Target, a DUF7793 domain-containing protein from Thalassotalea: MIQNQHGCVHIECQGNIIIATLTGAFNDLGANTYAQGVEKVVESFHENKYAILVDNTKLEGGTPEAYQIVEQHNQWLNSTSLVAKAFVVRSEVTTNLIKSLSPSVNQQTTKSFNEKSEAMKWLQTLLK

Starting design, a 64-residue minibinder: SLIQLGIDRLYEEFHGNAVRVEAIEEHDDRIVYEIVDKKGDEYYASMDKETGEMFIAPKLEAVR

Predicted complex (target, then binder):
Amino acid sequence: MIQNQHGCVHIECQGNIIIATLTGAFNDLGANTYAQGVEKVVESFHENKYAILVDNTKLEGGTPEAYQIVEQHNQWLNSTSLVAKAFVVRSEVTTNLIKSLSPSVNQQTTKSFNEKSEAMKWLQTLLK
Amino acid sequence: SLIQLGIDRLYEEFHGNAVRVEAIEEHDDRIVYEIVDKKGDEYYASMDKETGEMFIAPKLEAVR
Repeated sequence: MIQNQHGCVHIECQGNIIIATLTGAFNDLGANTYAQGVEKVVESFHENKYAILVDNTKLEGGTPEAYQIVEQHNQWLNSTSLVAKAFVVRSEVTTNLIKSLSPSVNQQTTKSFNEKSEAMKWLQTLLK
Repeated sequence: SLIQLGIDRLYEEFHGNAVRVEAIEEHDDRIVYEIVDKKGDEYYASMDKETGEMFIAPKLEAVR
């Protein structure tokens, strides 16, 4: 059966900081686009330290399959040179949902922010 | 029951972090659930009654 992707993903880099923006409601195909997109950039850093900013301010939620892909993604990240991940959210409830549905996040150094600029400053401090 | 199927699935999806899951609405086409986690945060889910498709979302506070 052919399925359409739900959820919009934008990925960019500033130095060794991956900036992912997630918009809308995610199914498995949308979550895989996010995961594969980030992992491809991580591979391009080889063994160099890096950080991730995830902008979840427009994230609406997802299917269980989407969250399972995110958990597999986080398991993979935990074997890499990830220094820290910042969540940009309107409410910490969004971050807490993700941590509840992806326990592997708890092994990462993470912090939630209301402003993208403050998240970037935090990550830049940790990368130096 | 279909209601209980959704409850059981949500407990599994939350990896032991859910302390309470209950159906709060039943519509012709879907069931709406509330989930409370160990930290006291609240989430919503819906399950399509025909397909079993589920959606899980944060319960964001209303702006006053």

The site combines a target loop around Gly62 with helical surfaces bearing Pro64, Tyr67 and the stretch from Val93 to Pro103. The binder meets it mainly through its first helix, the following loop, and its third and fourth strands. Binder Ile56 forms a backbone-to-backbone hydrogen bond with target Gly62.

All structures here, and all verdicts on whether binding rises, falls or holds, come from computation rather than measurement. Each design is made from and compared with the baseline, the best design up to that point. Residues belong to the binder unless marked as the target's.

## Design 1

The edit p.Glu13Tyr is predicted to improve binding. In the first helix, Glu13 lies against target Pro64 and hydrogen-bonds to target Gln68. Tyrosine keeps only the proline contact, and the salt bridge from Arg9 to target Glu65 also disappears. Aromatic rings sit well against proline, which may outweigh these polar losses. This design becomes the baseline.

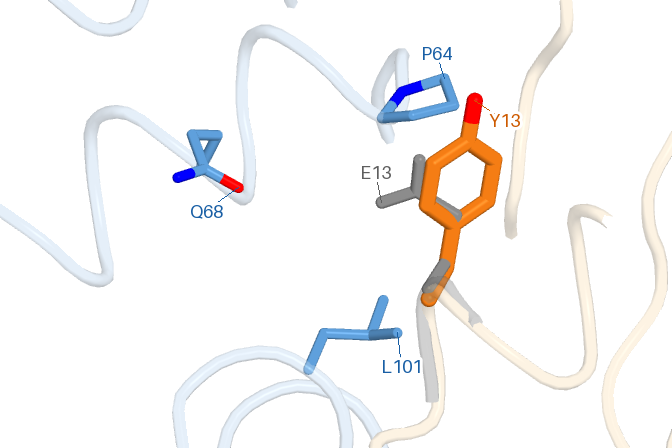
The p.Glu13Tyr edit (old side chain gray, new orange) with target Pro64, Gln68 and Leu101 (blue). The close-ups each come from a single predicted structure, whose polar contacts are dashed; the discussion ignores those that don't recur across predictions.

## Design 2

Together, p.Asn17His and p.Ile56Tyr rank far worse. Loop residue Asn17 only grazes target Ser100 in the baseline, whereas Ile56 rests against target Leu97 and Leu101 and bonds through its backbone to target Gly62 and Tyr67. Tyrosine might crowd this spot, but the variant cannot be placed reliably, so the cause is uncertain.

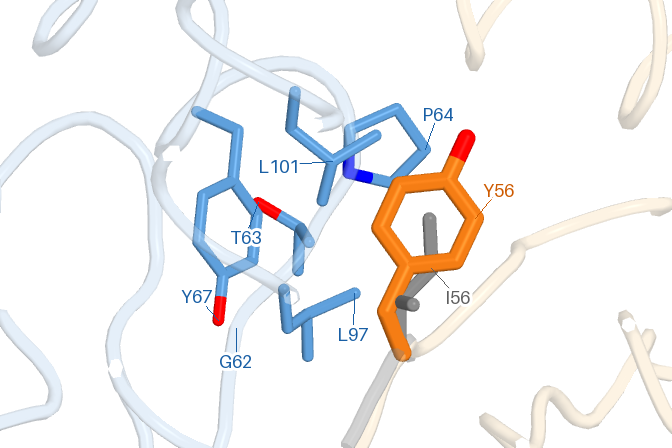
The p.Ile56Tyr edit with target Gly62, Pro64, Tyr67, Leu97 and Leu101.

## Design 3

The calculation strongly disfavors p.Tyr13Glu with p.Phe55Leu and p.Pro58Phe, and finds no dependable binding arrangement. The edits remove the rings facing target Pro64 and target Ala25, Gly61 and Gly62. They also put a bulky residue where loop Pro58 fits against target Val93, Thr94 and Leu97. Any of these could contribute.

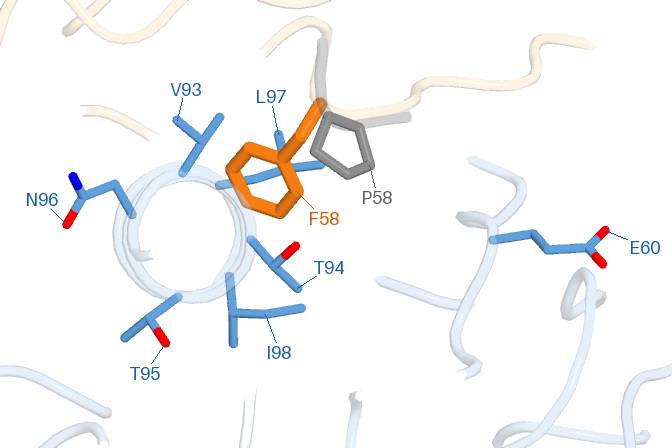
The p.Pro58Phe edit, overlaid on the earlier design's pose, with target Val93, Thr94 and Leu97.

## Design 4

Combining p.Tyr13Phe, p.Phe14Val and p.Asp41Glu is predicted to weaken binding greatly. Phe13 extends its reach to target Tyr67 and Leu101, but the small Val14 keeps only target Leu101, giving up target Leu97 and Ser100. Glu41 touches target Asn96 without aspartate's hydrogen bond. Reduced hydrophobic cover at position 14 is a plausible cause, though untested alone.

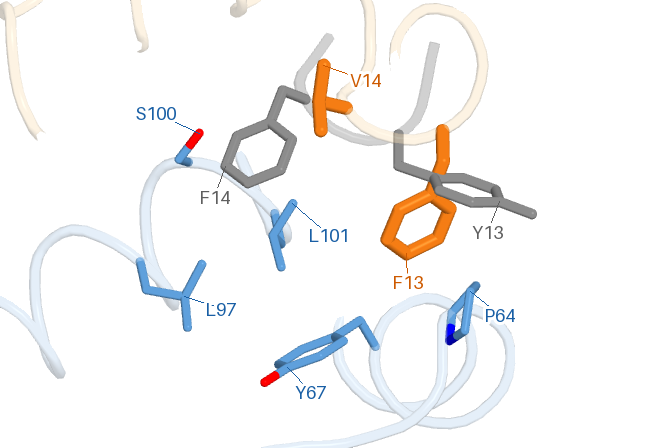
The p.Tyr13Phe and p.Phe14Val edits with target Pro64, Tyr67, Leu97, Ser100 and Leu101.

## Design 5

The set p.Phe55Thr, p.Ile56Leu and p.Lys59Ile ranks much worse, and its position on the target is unresolved. Lys59 merely brushes target Val93, so suspicion falls on the fourth strand. Threonine offers the target's glycine loop less surface than phenylalanine, and leucine lacks the beta branching that suits isoleucine to a strand.

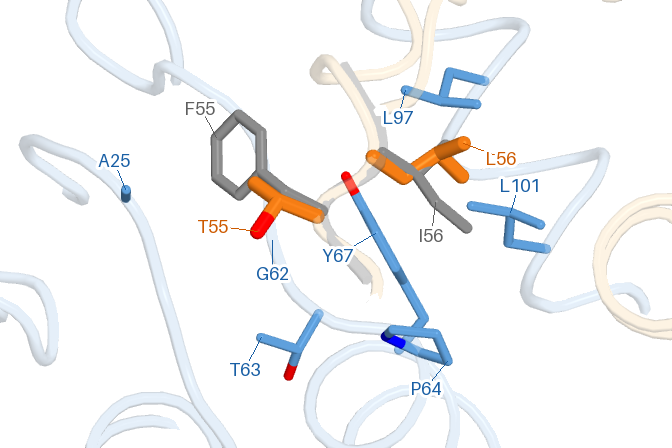
The p.Ile56Leu and p.Phe55Thr edits, overlaid on the earlier design's pose, with target Ala25, Gly62, Tyr67 and Leu97.

## Design 6

The edits p.Tyr13Leu, p.Lys39Gln and p.Glu53Ala are predicted to be neutral overall. Leucine still covers target Pro64, suggesting that an aliphatic side chain can serve there. Gln39, like lysine, only skims target Asn96, and Ala53 gives up a marginal contact with target Thr63. The baseline stays.

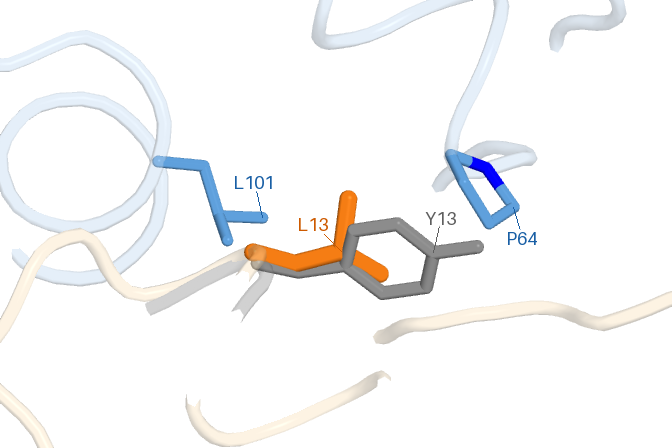
The p.Tyr13Leu edit with target Pro64 and Leu101.

## Design 7

With p.Ser1Gln, p.Gln4Asp and p.Met54Val, the design ranks worse. Positions 1 and 4 make no lasting contact with the target before or after. Val54 touches target Pro64 as methionine does, and Asn17 and Tyr43 even gain hydrogen bonds to the target backbone. The contacts do not explain the decline.

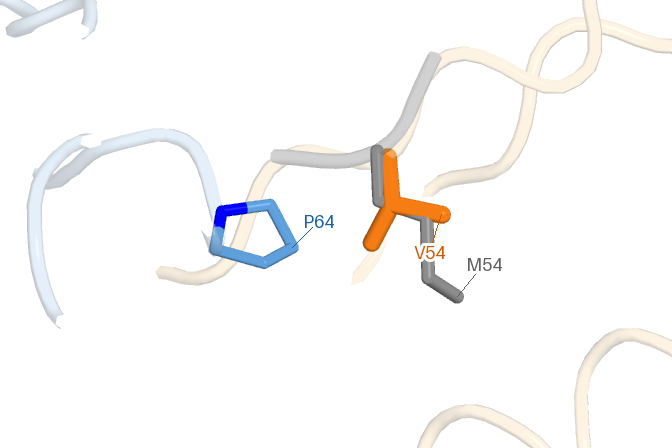
The p.Met54Val edit with target Pro64.

## Design 8

Introducing p.Tyr13Gln, p.Glu42Asp and p.Pro58Glu is predicted to impair binding. Gln13 adds hydrogen bonds to target Pro64 and Gln68, and Glu58 to target Thr94, while position 42 stays peripheral. However, position 58 loses target Leu97 and Ile56 loses target Leu101. The new polar bonds, which compete with water, apparently fail to repay the lost hydrophobic contact.

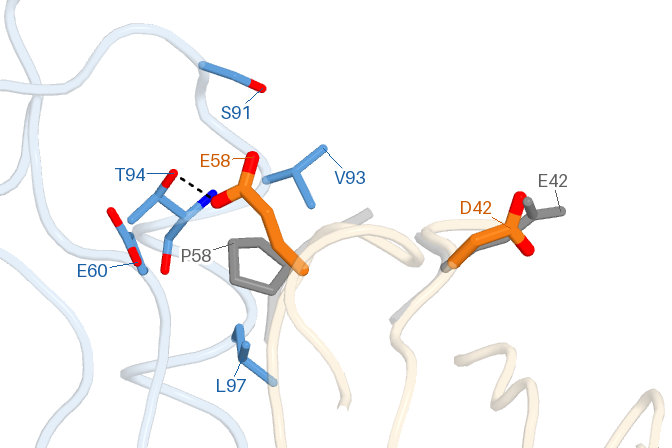
The p.Pro58Glu and p.Glu42Asp edits with target Val93, Thr94 and Leu97.

## Design 9

The pair p.Lys39Ala and p.Phe55Lys is strongly disfavored by the calculation, leaving no trustworthy model of the complex. Lys39 has little contact to lose, so position 55 is the likelier cause. A flexible, charged lysine is probably a poor substitute for a flat ring against target Ala25, Gly61 and Gly62.

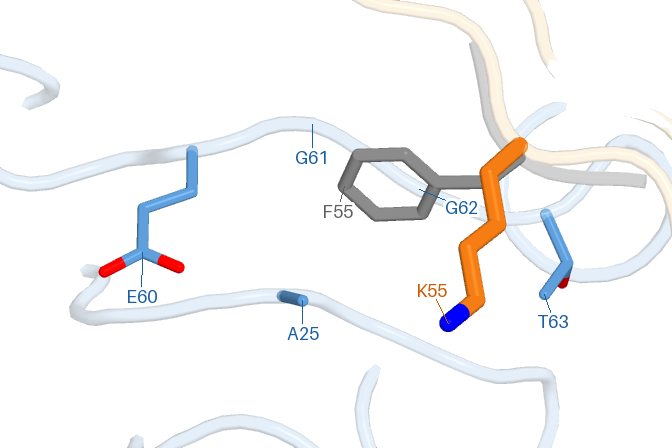
The p.Phe55Lys edit, overlaid on the earlier design's pose, with target Ala25, Gly61 and Gly62.

## Design 10

Making p.Phe14Leu and p.Phe55Ile together is predicted to be highly deleterious. Leu14, like valine earlier, retains only target Leu101. Ile55 makes just glancing contact with target Ala25 and the loop around target Gly62. Both patches lose cover despite the hydrophobic replacements, so size and shape seem to matter.

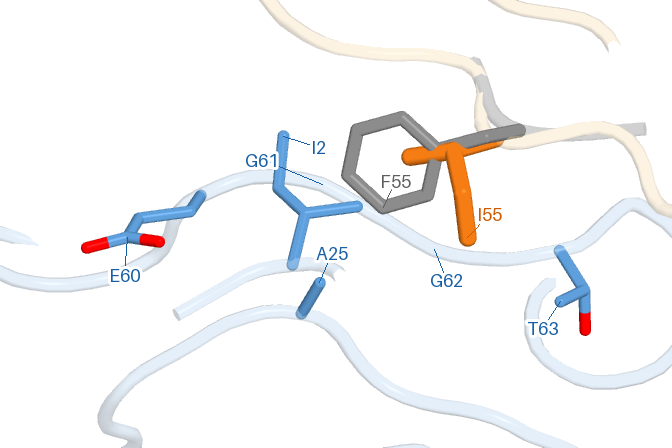
The p.Phe55Ile edit with target Ala25, Glu60, Gly62 and Thr63.

## Design 11

The combination of p.Tyr13Phe, p.Phe55Leu and p.Lys59Ser ranks better. Phe13 keeps target Pro64, and Leu55 holds target Ala25 and Gly62 while losing target Gly61. Ser59 drops lysine's faint contact with target Val93. The contacts offer no clear reason for the gain, but leucine is evidently tolerated at 55 in this setting. This design is the new baseline.

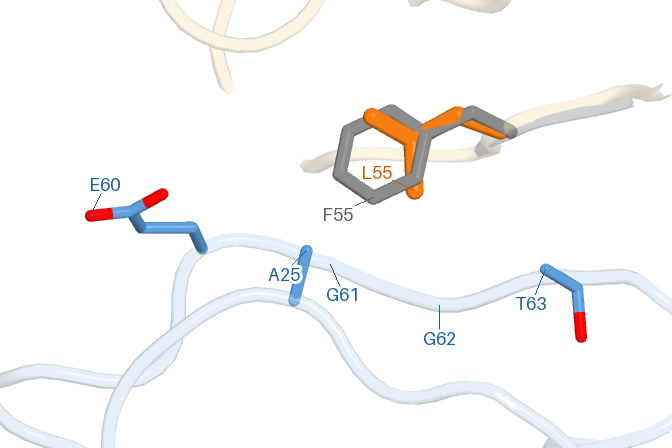
The p.Phe55Leu edit with target Ala25, Gly61 and Gly62.

## Design 12

The reversions p.Phe13Tyr and p.Leu55Phe are predicted to strengthen binding, and both are carried forward. Position 13 still meets target Pro64, while Phe55 regains target Gly61 and reaches target Ile2, perhaps because its ring is broader. Glu53 now touches target Gln3.

The new baseline differs from design 1 only by p.Lys59Ser, which isolates that edit as a predicted benefit. Ser59 makes no persistent target contact, so its effect may be indirect.

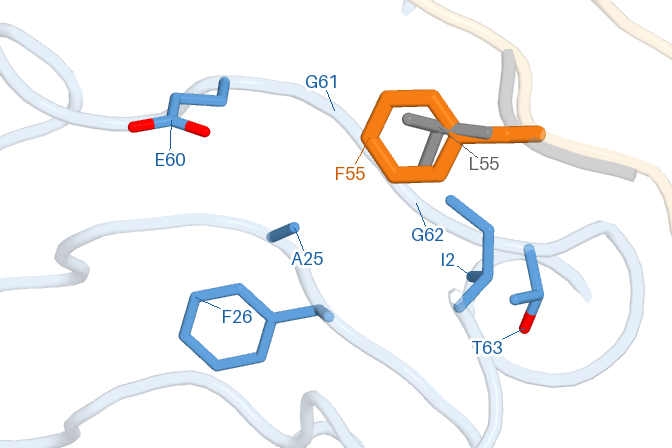
The p.Leu55Phe edit with target Ile2, Ala25, Gly61 and Gly62.

## Design 13

Applying p.Asn17Leu and p.Asp37Asn leaves the ranking essentially unchanged. Leu17 trades a hydrogen bond to the backbone of target Ser100 for simple contact, and Asn37 loses a weak touch on the same serine. His15 also releases target Leu101. These interactions appear dispensable or compensated, and neither edit is kept.

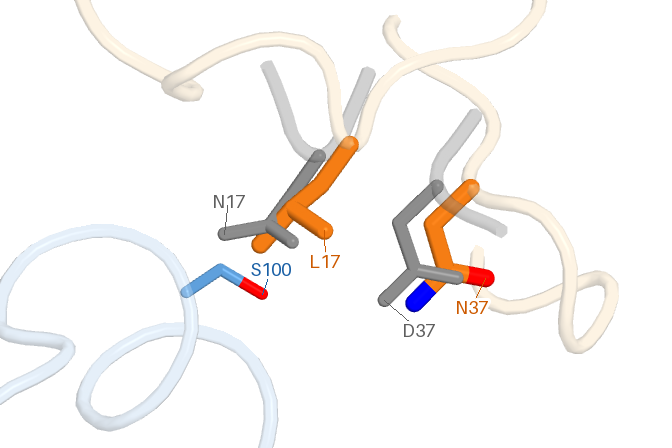
The p.Asn17Leu and p.Asp37Asn edits with target Ser100.

## Design 14

Predicted binding weakens sharply with p.Tyr43Phe and p.Ile56Trp. Phe43 still lies against target Val93, Asn96 and Leu97, but has no hydroxyl to bond to the backbone of that leucine. Trp56 preserves its backbone bonds yet exchanges target Leu97 for Pro64, and His15 loses its hydrogen bond. Both edits loosen the hold on target Leu97, and their effects cannot be separated.

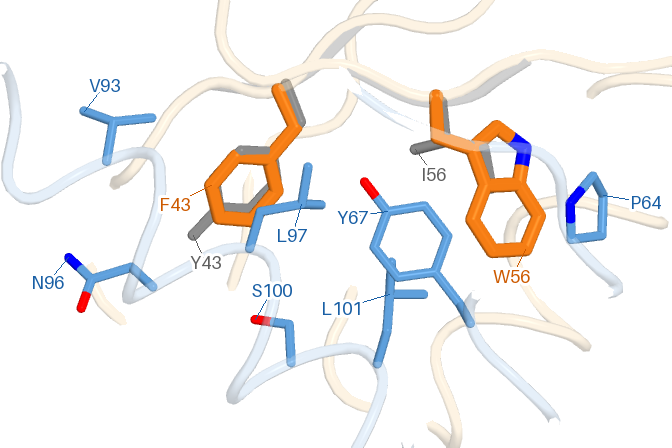
The p.Ile56Trp and p.Tyr43Phe edits with target Pro64, Tyr67, Asn96 and Leu97.

## Design 15

On its own, p.Phe14Trp is predicted to be neutral. Tryptophan covers target Leu97, Ser100 and Leu101 as phenylalanine does, although His15 loses its hold on target Leu101. Either ring seems able to span the patch that valine and leucine leave partly open. The baseline keeps Phe14.

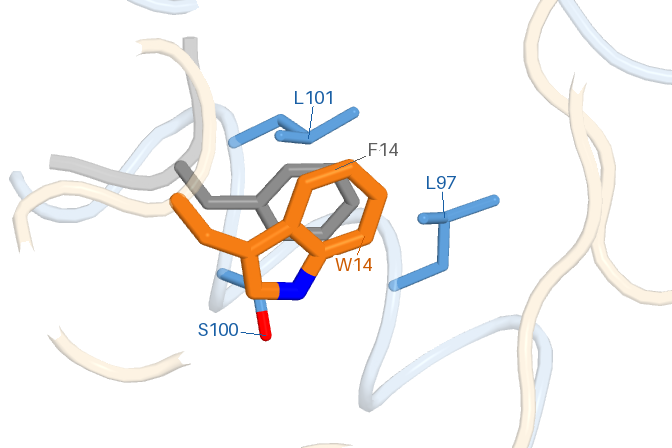
The p.Phe14Trp edit with target Leu97, Ser100 and Leu101.

## Design 16

The edits p.His15Phe and p.Asp41Ile rank about level with the baseline. Phe15 stays against target Leu101 and Pro103 without histidine's hydrogen bond. Ile41 replaces a hydrogen bond to target Asn96 with nonpolar contact to target Val93 and Asn96. The exchanges may roughly balance, and neither is adopted.

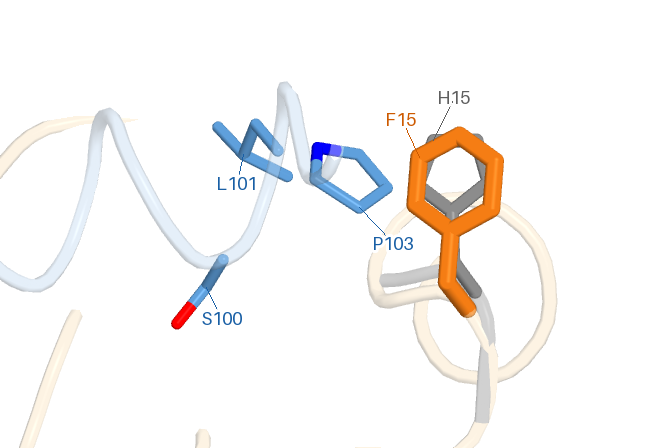
The p.His15Phe edit with target Ser100, Leu101 and Pro103.

## The final design

Design 12 is the best overall. It carries p.Glu13Tyr and p.Lys59Ser, ranks far better than the start, and has a confidently predicted interface.

Final sequence: SLIQLGIDRLYEYFHGNAVRVEAIEEHDDRIVYEIVDKKGDEYYASMDKETGEMFIAPSLEAVR

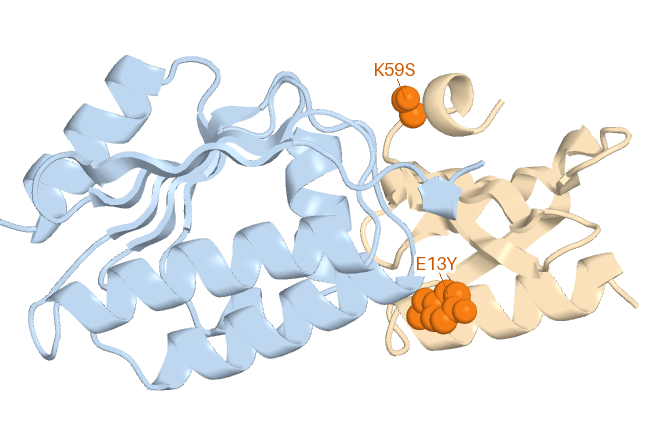
The final complex, with the target pale blue, the binder pale orange and side chains that differ from the start as orange spheres.

The predictions favor a binder that covers this target's nonpolar patches with well-fitted side chains. Position 13 suits tyrosine over glutamate against target Pro64, with leucine and phenylalanine tolerated in combinations. Position 14 suits a large aromatic across target Leu97 and Leu101, and position 55 suits phenylalanine, or possibly leucine, against the target's glycine loop. Serine is preferred to lysine at 59, while the hydrogen bonds from 15, 17 and 41 look replaceable.

Tyr43, Ile56 and Pro58 surround target Leu97 and are best retained, along with the backbone pairing to target Gly62, although the evidence comes from combined edits. On the same evidence, the calculations argue against smaller residues at 14, polar or beta-branched residues at 55, bulky rings at 56 or 58, and giving up contact with target Leu97 for extra hydrogen bonds.